How can a small protein grip a surface where greasy patches lie among long, charged side chains? The transcriptional repressor NrdR poses this problem, with exposed leucine and phenylalanine beside lysine and arginine. Every effect on binding described here comes from a calculation on computed structures, and nothing has been measured.

The target sequence: MHCPFCHNPDSRVVDTRIADDGASIRRRRECTHCKKRFTTLETSSFQVVKRSGVVESFSRNKVVSGVKKACQGRPVSDDQLAILAQQVEEKLRSTGVSNVSTNEVGKAILPFLRDLDVIAYLRFASVYRAFDTLEDFEDAIQALRERLQTPVAPDEVGEEPVSASAPTKKPRKTRASRKRAAGPTLLGDE

The starting 65-residue minibinder: DAALYREFFAAINEISDFYRNNIDGFWDDMDEAAERRLRRLWRRFDDLLYRLLEELERRERRRRR

A model of the two together, with the target as the first chain:
């Protein structure tokens, strides 16, 4: 790391601390030439892969700029978009991957945008979803209307109802022994 | 009402095509002409969406009989 004062390439680490809830490492360095001290912040590499295959660093500013286009005419402030972009980056980094596609970034934006402005959300969702039938659209609209009537639970954003109908417990006792056998059908072709 | 839904889906497909033809459109910068076109698409989308929401509510009230 070059010294920001004299550009000498050598410095010594004199202190190291975890910062940003473990997301970064803050190091205090002393230049070996000019003896001035400066602080560096070290974060994990996080990159975005474009459809072209070009790879670039994740940029919150690009998230803001892109989402702002879907928010035209909506009461959404630049401060709200900055918070959204931070939330999106934190969510994506929490998965532990070092690369994400621009499509994955867009899908990660959807849940946060829904909490921010429903119209902007529907606009942006149109980019990533094709509604092929009237039923598809009616289902999406009904789900949205139901969410507007209830407080939003962020952990459910962007996810379809999982197969939560399957309780975790439930040993099939007694007759459950026939479960893997699949009975007659399997016997016909053993 | 079928005509309204057809028009709304056409608007959605036009938006989707717009982004697909601009590669990584939300991630990359757009020129001013592209942004103006997108603003027009959003206005049309909003108008159709509100009309559809009103139509869905009207159908729900009739179904309650």
């Amino acid at each position: 790391m070059h010294c920001p004062f004299c550009h000498n390439p050598d410095s010594r680490v004199v202190d190291t601390r975890i910062a940003d809830d473990g997301a970064s490492i803050r190091r205090r360095r002393e230049c070996t030439h000019c003896k001035k001290r400066f602080t560096t912040l070290e974060t994990s590499s996080f990159q975005v892969v474009k459809r072209s295959g070009v790879v670039e660093s994740f940029s919150r500013n690009k998230v803001v700029s892109g989402v702002k286009k879907a928010c035209q005419g909506r009461p959404v402030s630049d401060d709200q978009l900055a918070i959204l972009a931070q939330q999106v980056e934190e969510k994506l980094r929490s998965t532990g991957v070092s690369n994400v596609s621009t499509n994955e970034v867009g899908k990660a934006i959807l849940p946060f945008l829904r909490d921010l402005d429903v119209i902007a959300y529907l606009r942006f969702a149109s980019v990533y979803r094709a509604f092929d039938t009237l039923e598809d659209f009616e289902d999406a609209i009904q789900a949205l209307r139901e969410r507007l009537q209830t407080p939003v639970a962020p952990d459910e954003v962007g996810e379809e109802p999982v197969s939560a109908s399957a309780p975790t417990k439930k040993p099939r006792k007694t007759r459950a022994s026939r479960k893997r056998a699949a009975g007659p059908t399997l016997l016909g072709d053993e | 009402d079928a005509a309204l839904y057809r028009e709304f889906f056409a608007a959605i497909n036009e938006i989707s095509d717009f982004y697909r033809n601009n590669i990584d459109g939300f991630w990359d910068d757009m020129d001013e002409a592209a942004e103006r076109r997108l603003r027009r698409l959003w206005r049309r989308f909003d108008d159709l969406l509100y009309r559809l929401l009103e139509e869905l509510e009207r159908r729900e009230r009739r179904r309650r009989r």

The binder has two helices joined by a loop. Each mutant is made from the current lead, initially this starting design, and compared with it.

What happens with Glu60Gln, near the end of the binder's second helix?

Result: The mutation is predicted to be neutral, so the lead stays. A salt bridge with the target's Arg145 becomes a hydrogen bond, suggesting that a polar partner serves here about as well as a charged one.

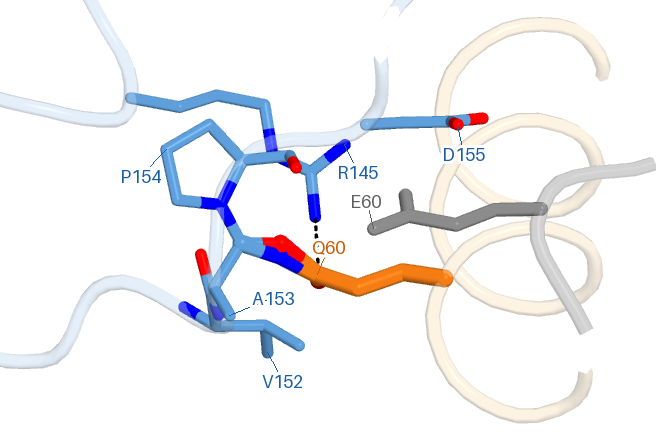
Glu60Gln near target Arg145, with the old side chain gray, the new one orange and target residues blue. Each close-up shows one of several predicted models, with close polar atoms joined by dashes; the discussion ignores those that don't recur across predictions.

How does Glu35Trp, early in the second helix, compare?

Result: It scores level with the lead and is not kept. Glutamate only grazes target Lys69 and Gln72, whereas tryptophan rests against Lys69. Binder Trp42 loses its hydrogen bond to that lysine's backbone, which may cancel the gain.

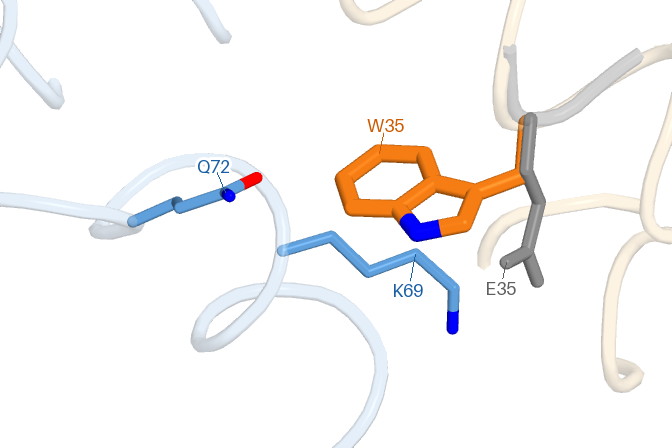
Glu35Trp beside target Lys69 and Gln72.

What about Phe8Ser/Leu49Trp, with a mutation in each helix?

Result: This mutant ranks worse. Trp49 extends leucine's contact with target Leu122 to Val118, Ile119 and Ile141. Ser8 still meets target Phe137 but offers far less nonpolar surface, and binder Tyr5 leaves target Leu134. Either the lost ring or the added bulk could be responsible.

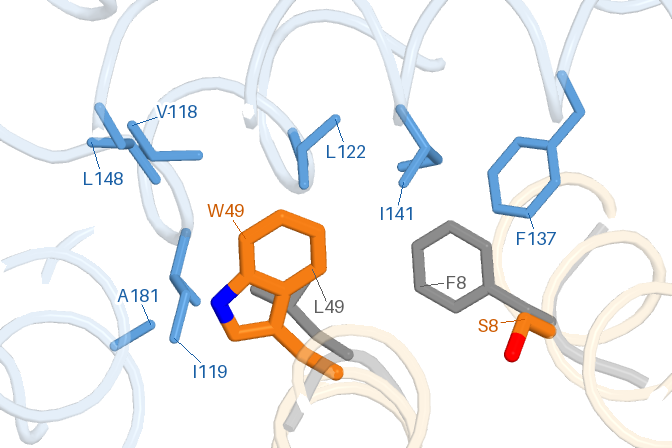
Phe8Ser/Leu49Trp with target Val118, Ile119, Leu122, Phe137 and Ile141.

Does Arg20Met, in the first helix, make a difference?

Result: It ranks about the same, and the lead is unchanged. Arg20 hydrogen-bonds to target Arg51 through its own backbone, while methionine merely brushes that residue. Neither this bond nor the charge appears essential.

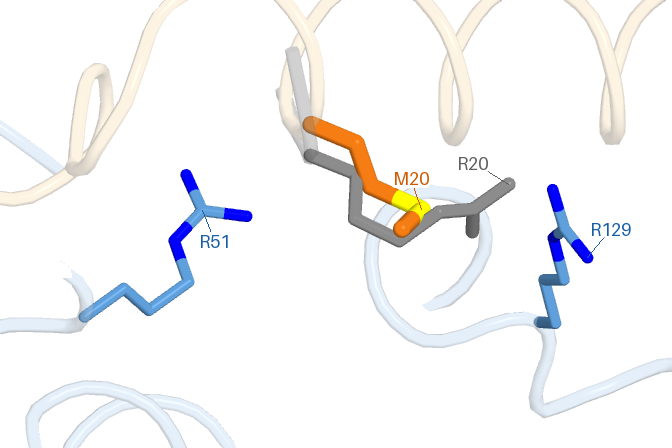
Arg20Met near target Arg51 and Arg129.

What does Leu38Gln do in the second helix?

Result: It is predicted to diminish binding. Leucine lies against target Lys69, which glutamine hardly reaches. Lysine has a hydrocarbon stem beneath its charged tip, and that stem probably suits a nonpolar neighbor better than an amide.

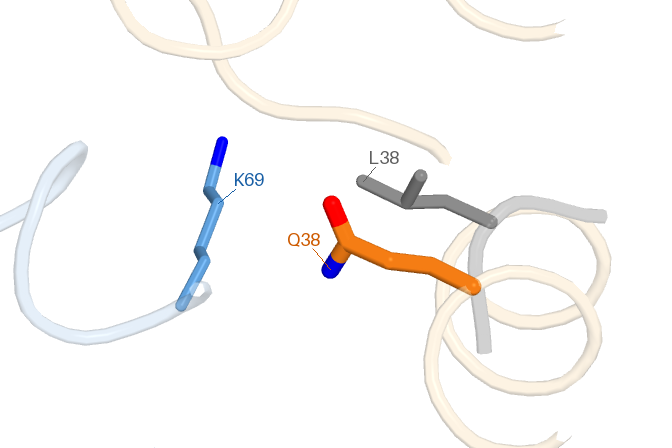
Leu38Gln next to target Lys69.

How does the second helix take Glu35Tyr/Leu49His?

Result: The mutant scores far below the lead. No reliable binding geometry emerges, so its contacts cannot be read. Polar histidine may be ill suited to Leu49's place against target Leu122, but its effect cannot be separated from the tyrosine's.

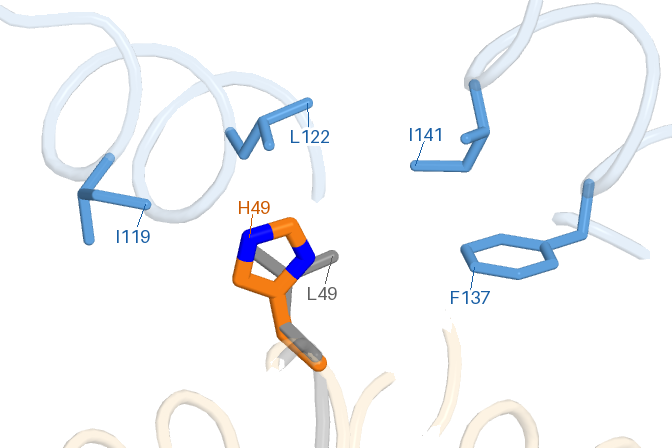
Leu49His, laid onto the earlier pose, with target Ile119, Leu122, Phe137 and Ile141.

What comes of Ile12Val/Ser16Arg, a turn apart on the first helix?

Result: The pair is predicted to boost binding and becomes the current lead. Valine preserves isoleucine's contact with target Ser126. Where serine scarcely reached the target, Arg16 hydrogen-bonds to the backbone of Ser126 and Arg129 and forms a salt bridge with Asp132. Arginine's reach and charge offer a plausible explanation, though neither mutation is tested alone.

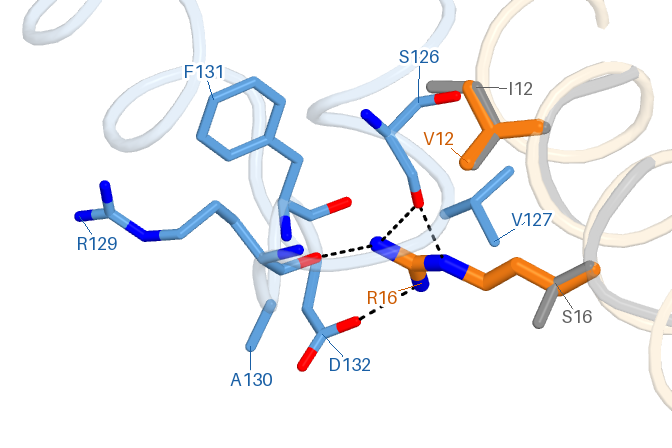
Ile12Val/Ser16Arg with target Ser126, Arg129 and Asp132.

How does Asp24Pro/Leu38Gln, in the loop and second helix, fare?

Result: It underperforms badly in silico, and the model cannot place it with confidence. In the lead, Asp24 hydrogen-bonds to target Ser52 and the backbone of Arg51. Proline cannot supply those bonds and restricts the loop's shape. Leu38Gln, already unfavorable alone, may share the blame.

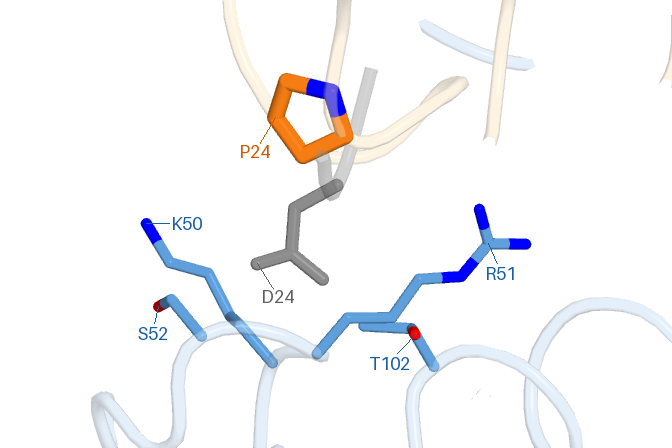
Asp24Pro with target Lys50, Arg51, Ser52 and Thr102.

And Tyr5His/Leu38Met, one in each helix?

Result: This mutant ranks far worse. His5 still touches target Leu134, with a smaller, more polar ring. Met38 loses even leucine's light contact with target Lys69 and Gln72, and binder Asp24 lets go of target Ser52. These modest changes do not fully explain so large a drop.

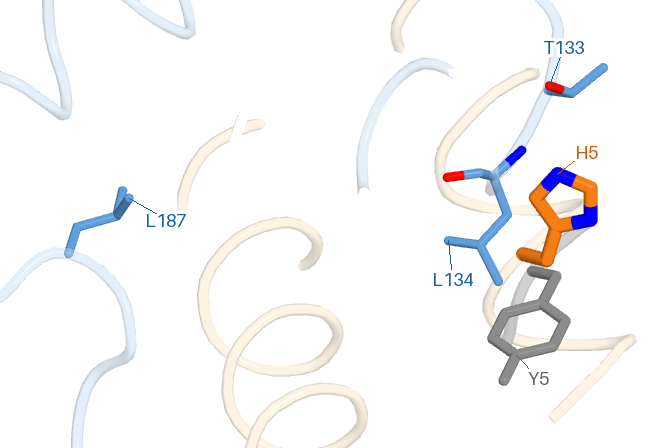
Tyr5His beside target Thr133 and Leu134.

What follows from Arg16Met/Glu60Lys, again spanning both helices?

Result: The combination is predicted to be strongly deleterious. Methionine cannot reproduce arginine's hydrogen bonds or its salt bridge with target Asp132, and the binder shifts. Position 60 has no stable contact before or after, so losing Arg16 is the likelier cause, though unproven.

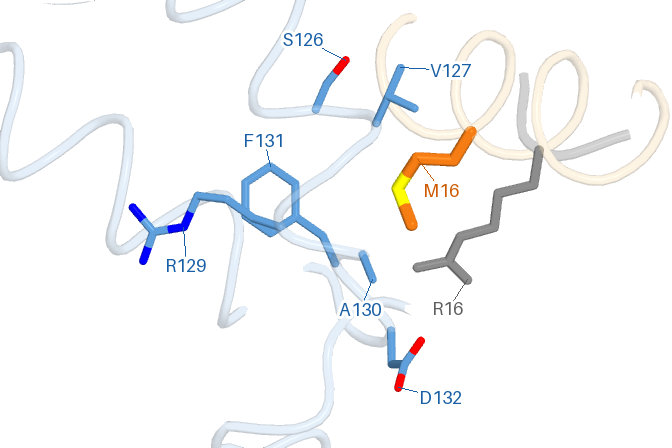
Arg16Met with target Ser126, Ala130 and Asp132.

Where does Arg16Tyr/Leu38Lys rank?

Result: It scores far below the lead. Tyr16 leans on target Arg129 without arginine's polar bonds, while Lys38 brings a positive charge close to target Lys69. The binder moves, and lost bonds and charge repulsion could both contribute.

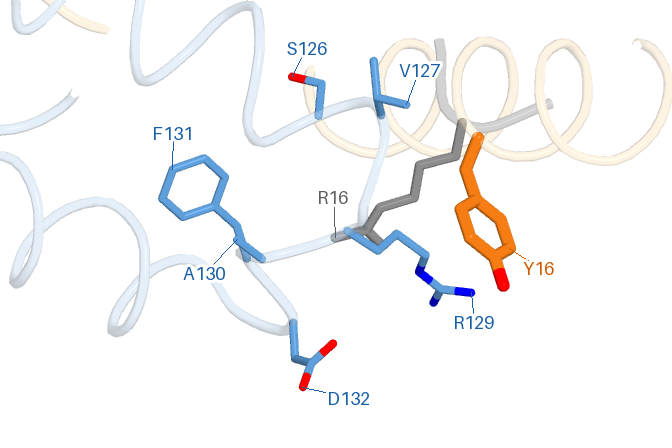
Arg16Tyr with target Ser126, Arg129 and Asp132.

What is the effect of Phe26Gly/Tyr50Pro, in the loop and second helix?

Result: It is predicted to diminish binding. Phe26 nestles among target Gly66, Val105, Ile109, Phe124 and Tyr128, whereas glycine offers only a backbone hydrogen bond to Lys69. Pro50 gives up tyrosine's contact with target Ile119 and may disturb the helix. Both mutations remove aromatic packing, so either could matter.

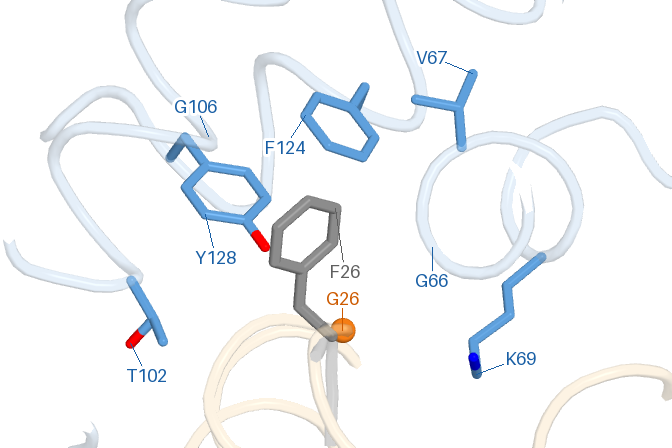
Phe26Gly with target Gly66, Lys69, Phe124 and Tyr128.

How about Arg59Leu/Arg63Ile, at the binder's C-terminal end?

Result: This mutant underperforms in silico. Neither position holds a lasting contact with the target in the lead or the mutant. Binder Asp24 loses a hydrogen bond to target Ser52, but that is far away, and the contacts give no clear explanation.

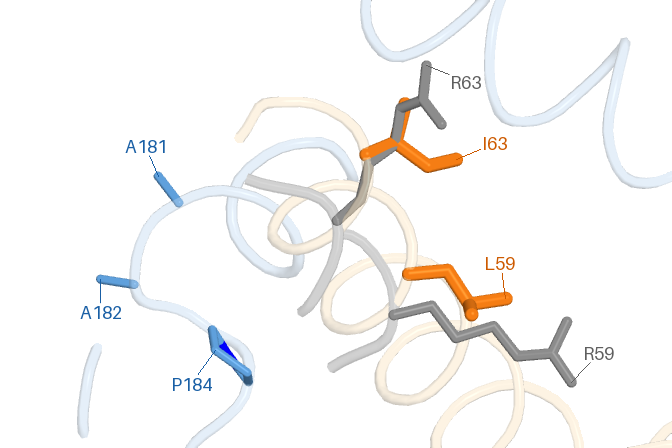
Arg59Leu/Arg63Ile with target Ala181, Ala182 and Pro184.

What does Glu35Met do in the second helix?

Result: It scores above the current lead and replaces it. Methionine packs against both target Lys69 and Gln72, which glutamate only skims. A flexible, nonpolar chain may fit their stems better than the rigid tryptophan that was neutral here, although that was tested on an earlier lead.

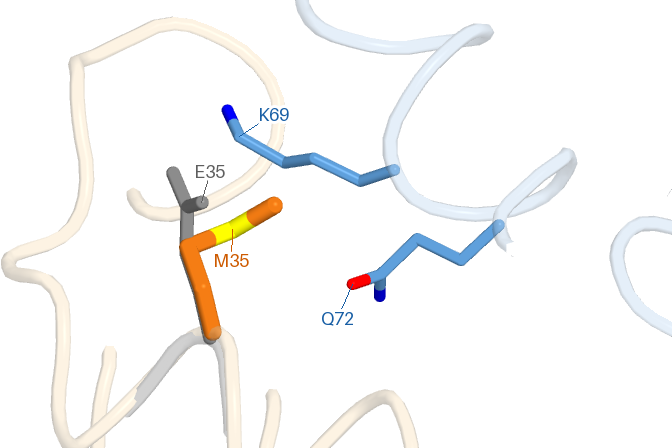
Glu35Met beside target Lys69 and Gln72.

How does Phe45Gln, midway along the second helix, perform?

Result: The mutation is predicted to be deleterious. The ring's packing against target Leu122 and Arg123 gives way to a hydrogen bond with the backbone of Leu122. The pose shifts, and binder Arg16 and Trp42 lose hydrogen bonds to the target backbone. The ring apparently helps seat the whole binder.

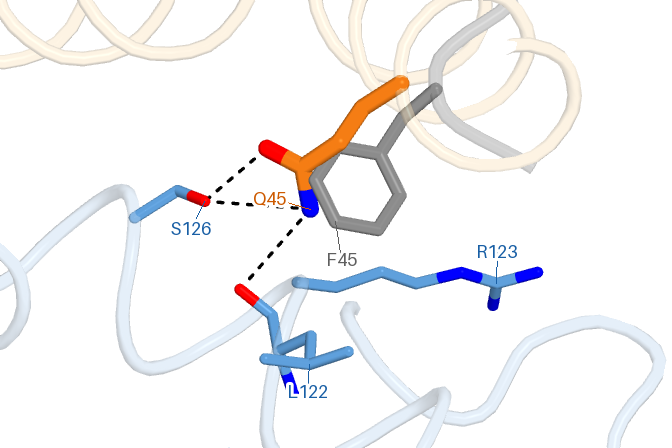
Phe45Gln with target Leu122, Arg123 and Ser126.

What happens with Asp28Tyr/Arg61Tyr, in the loop and second helix?

Result: The pair ranks worse. Tyr28 retains a backbone hydrogen bond to target Lys69 but forfeits aspartate's salt bridges with Lys50 and Lys62. Position 61 stays out of steady contact, so the missing negative charge is the more probable cause.

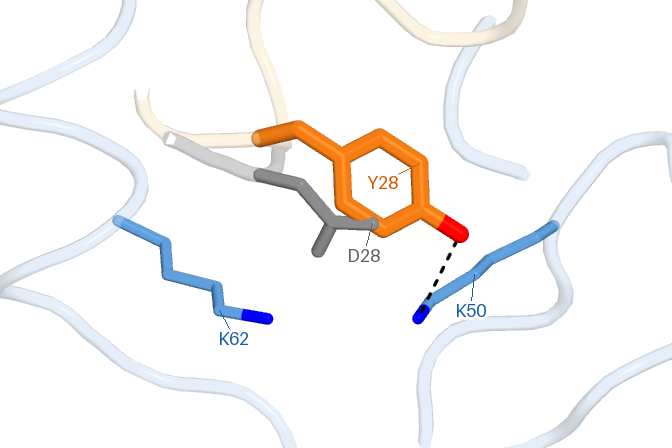
Asp28Tyr near target Lys50 and Lys62.

The best design overall carries Ile12Val/Ser16Arg/Glu35Met. It ranks far better than the start, and its interface is predicted with confidence.

Its sequence: DAALYREFFAAVNEIRDFYRNNIDGFWDDMDEAAMRRLRRLWRRFDDLLYRLLEELERRERRRRR

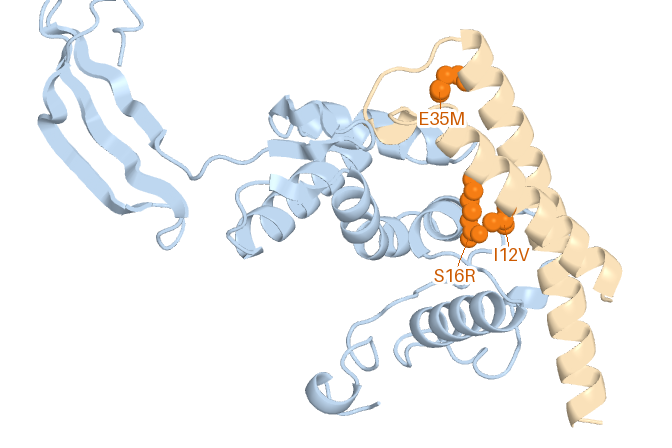
The final complex, with the target pale blue, the binder pale orange and the side chains that differ from the start as orange spheres.

What, then, does NrdR want from a binder? In the loop, the predictions favor an aromatic ring at position 26 against target Val105, Ile109 and Phe124, flanked by Asp24 bonding to target Ser52 and Asp28 pairing with target Lys50 and Lys62. Binder Trp27 and Trp42 also make extensive contacts, though neither is mutated.

Along the helices, the predictions favor Phe45 against target Leu122 and Arg123, with Tyr5, Phe8 and Leu49 covering the nonpolar patch of target Leu122, Leu134 and Phe137. They favor methionine at 35 and leucine at 38 beside target Lys69, and arginine at 16, together with valine at 12, by target Ser126. Of Arg16's polar bonds, the one to the Ser126 backbone persists in the final model. Positions 20 and 60 look more forgiving.

The clearest thing to avoid is trading nonpolar packing for glutamine at 38 or 45. Paired mutations also caution against proline at 24 or 50, a positive charge beside target Lys69, and removing the charge at 16 or 28.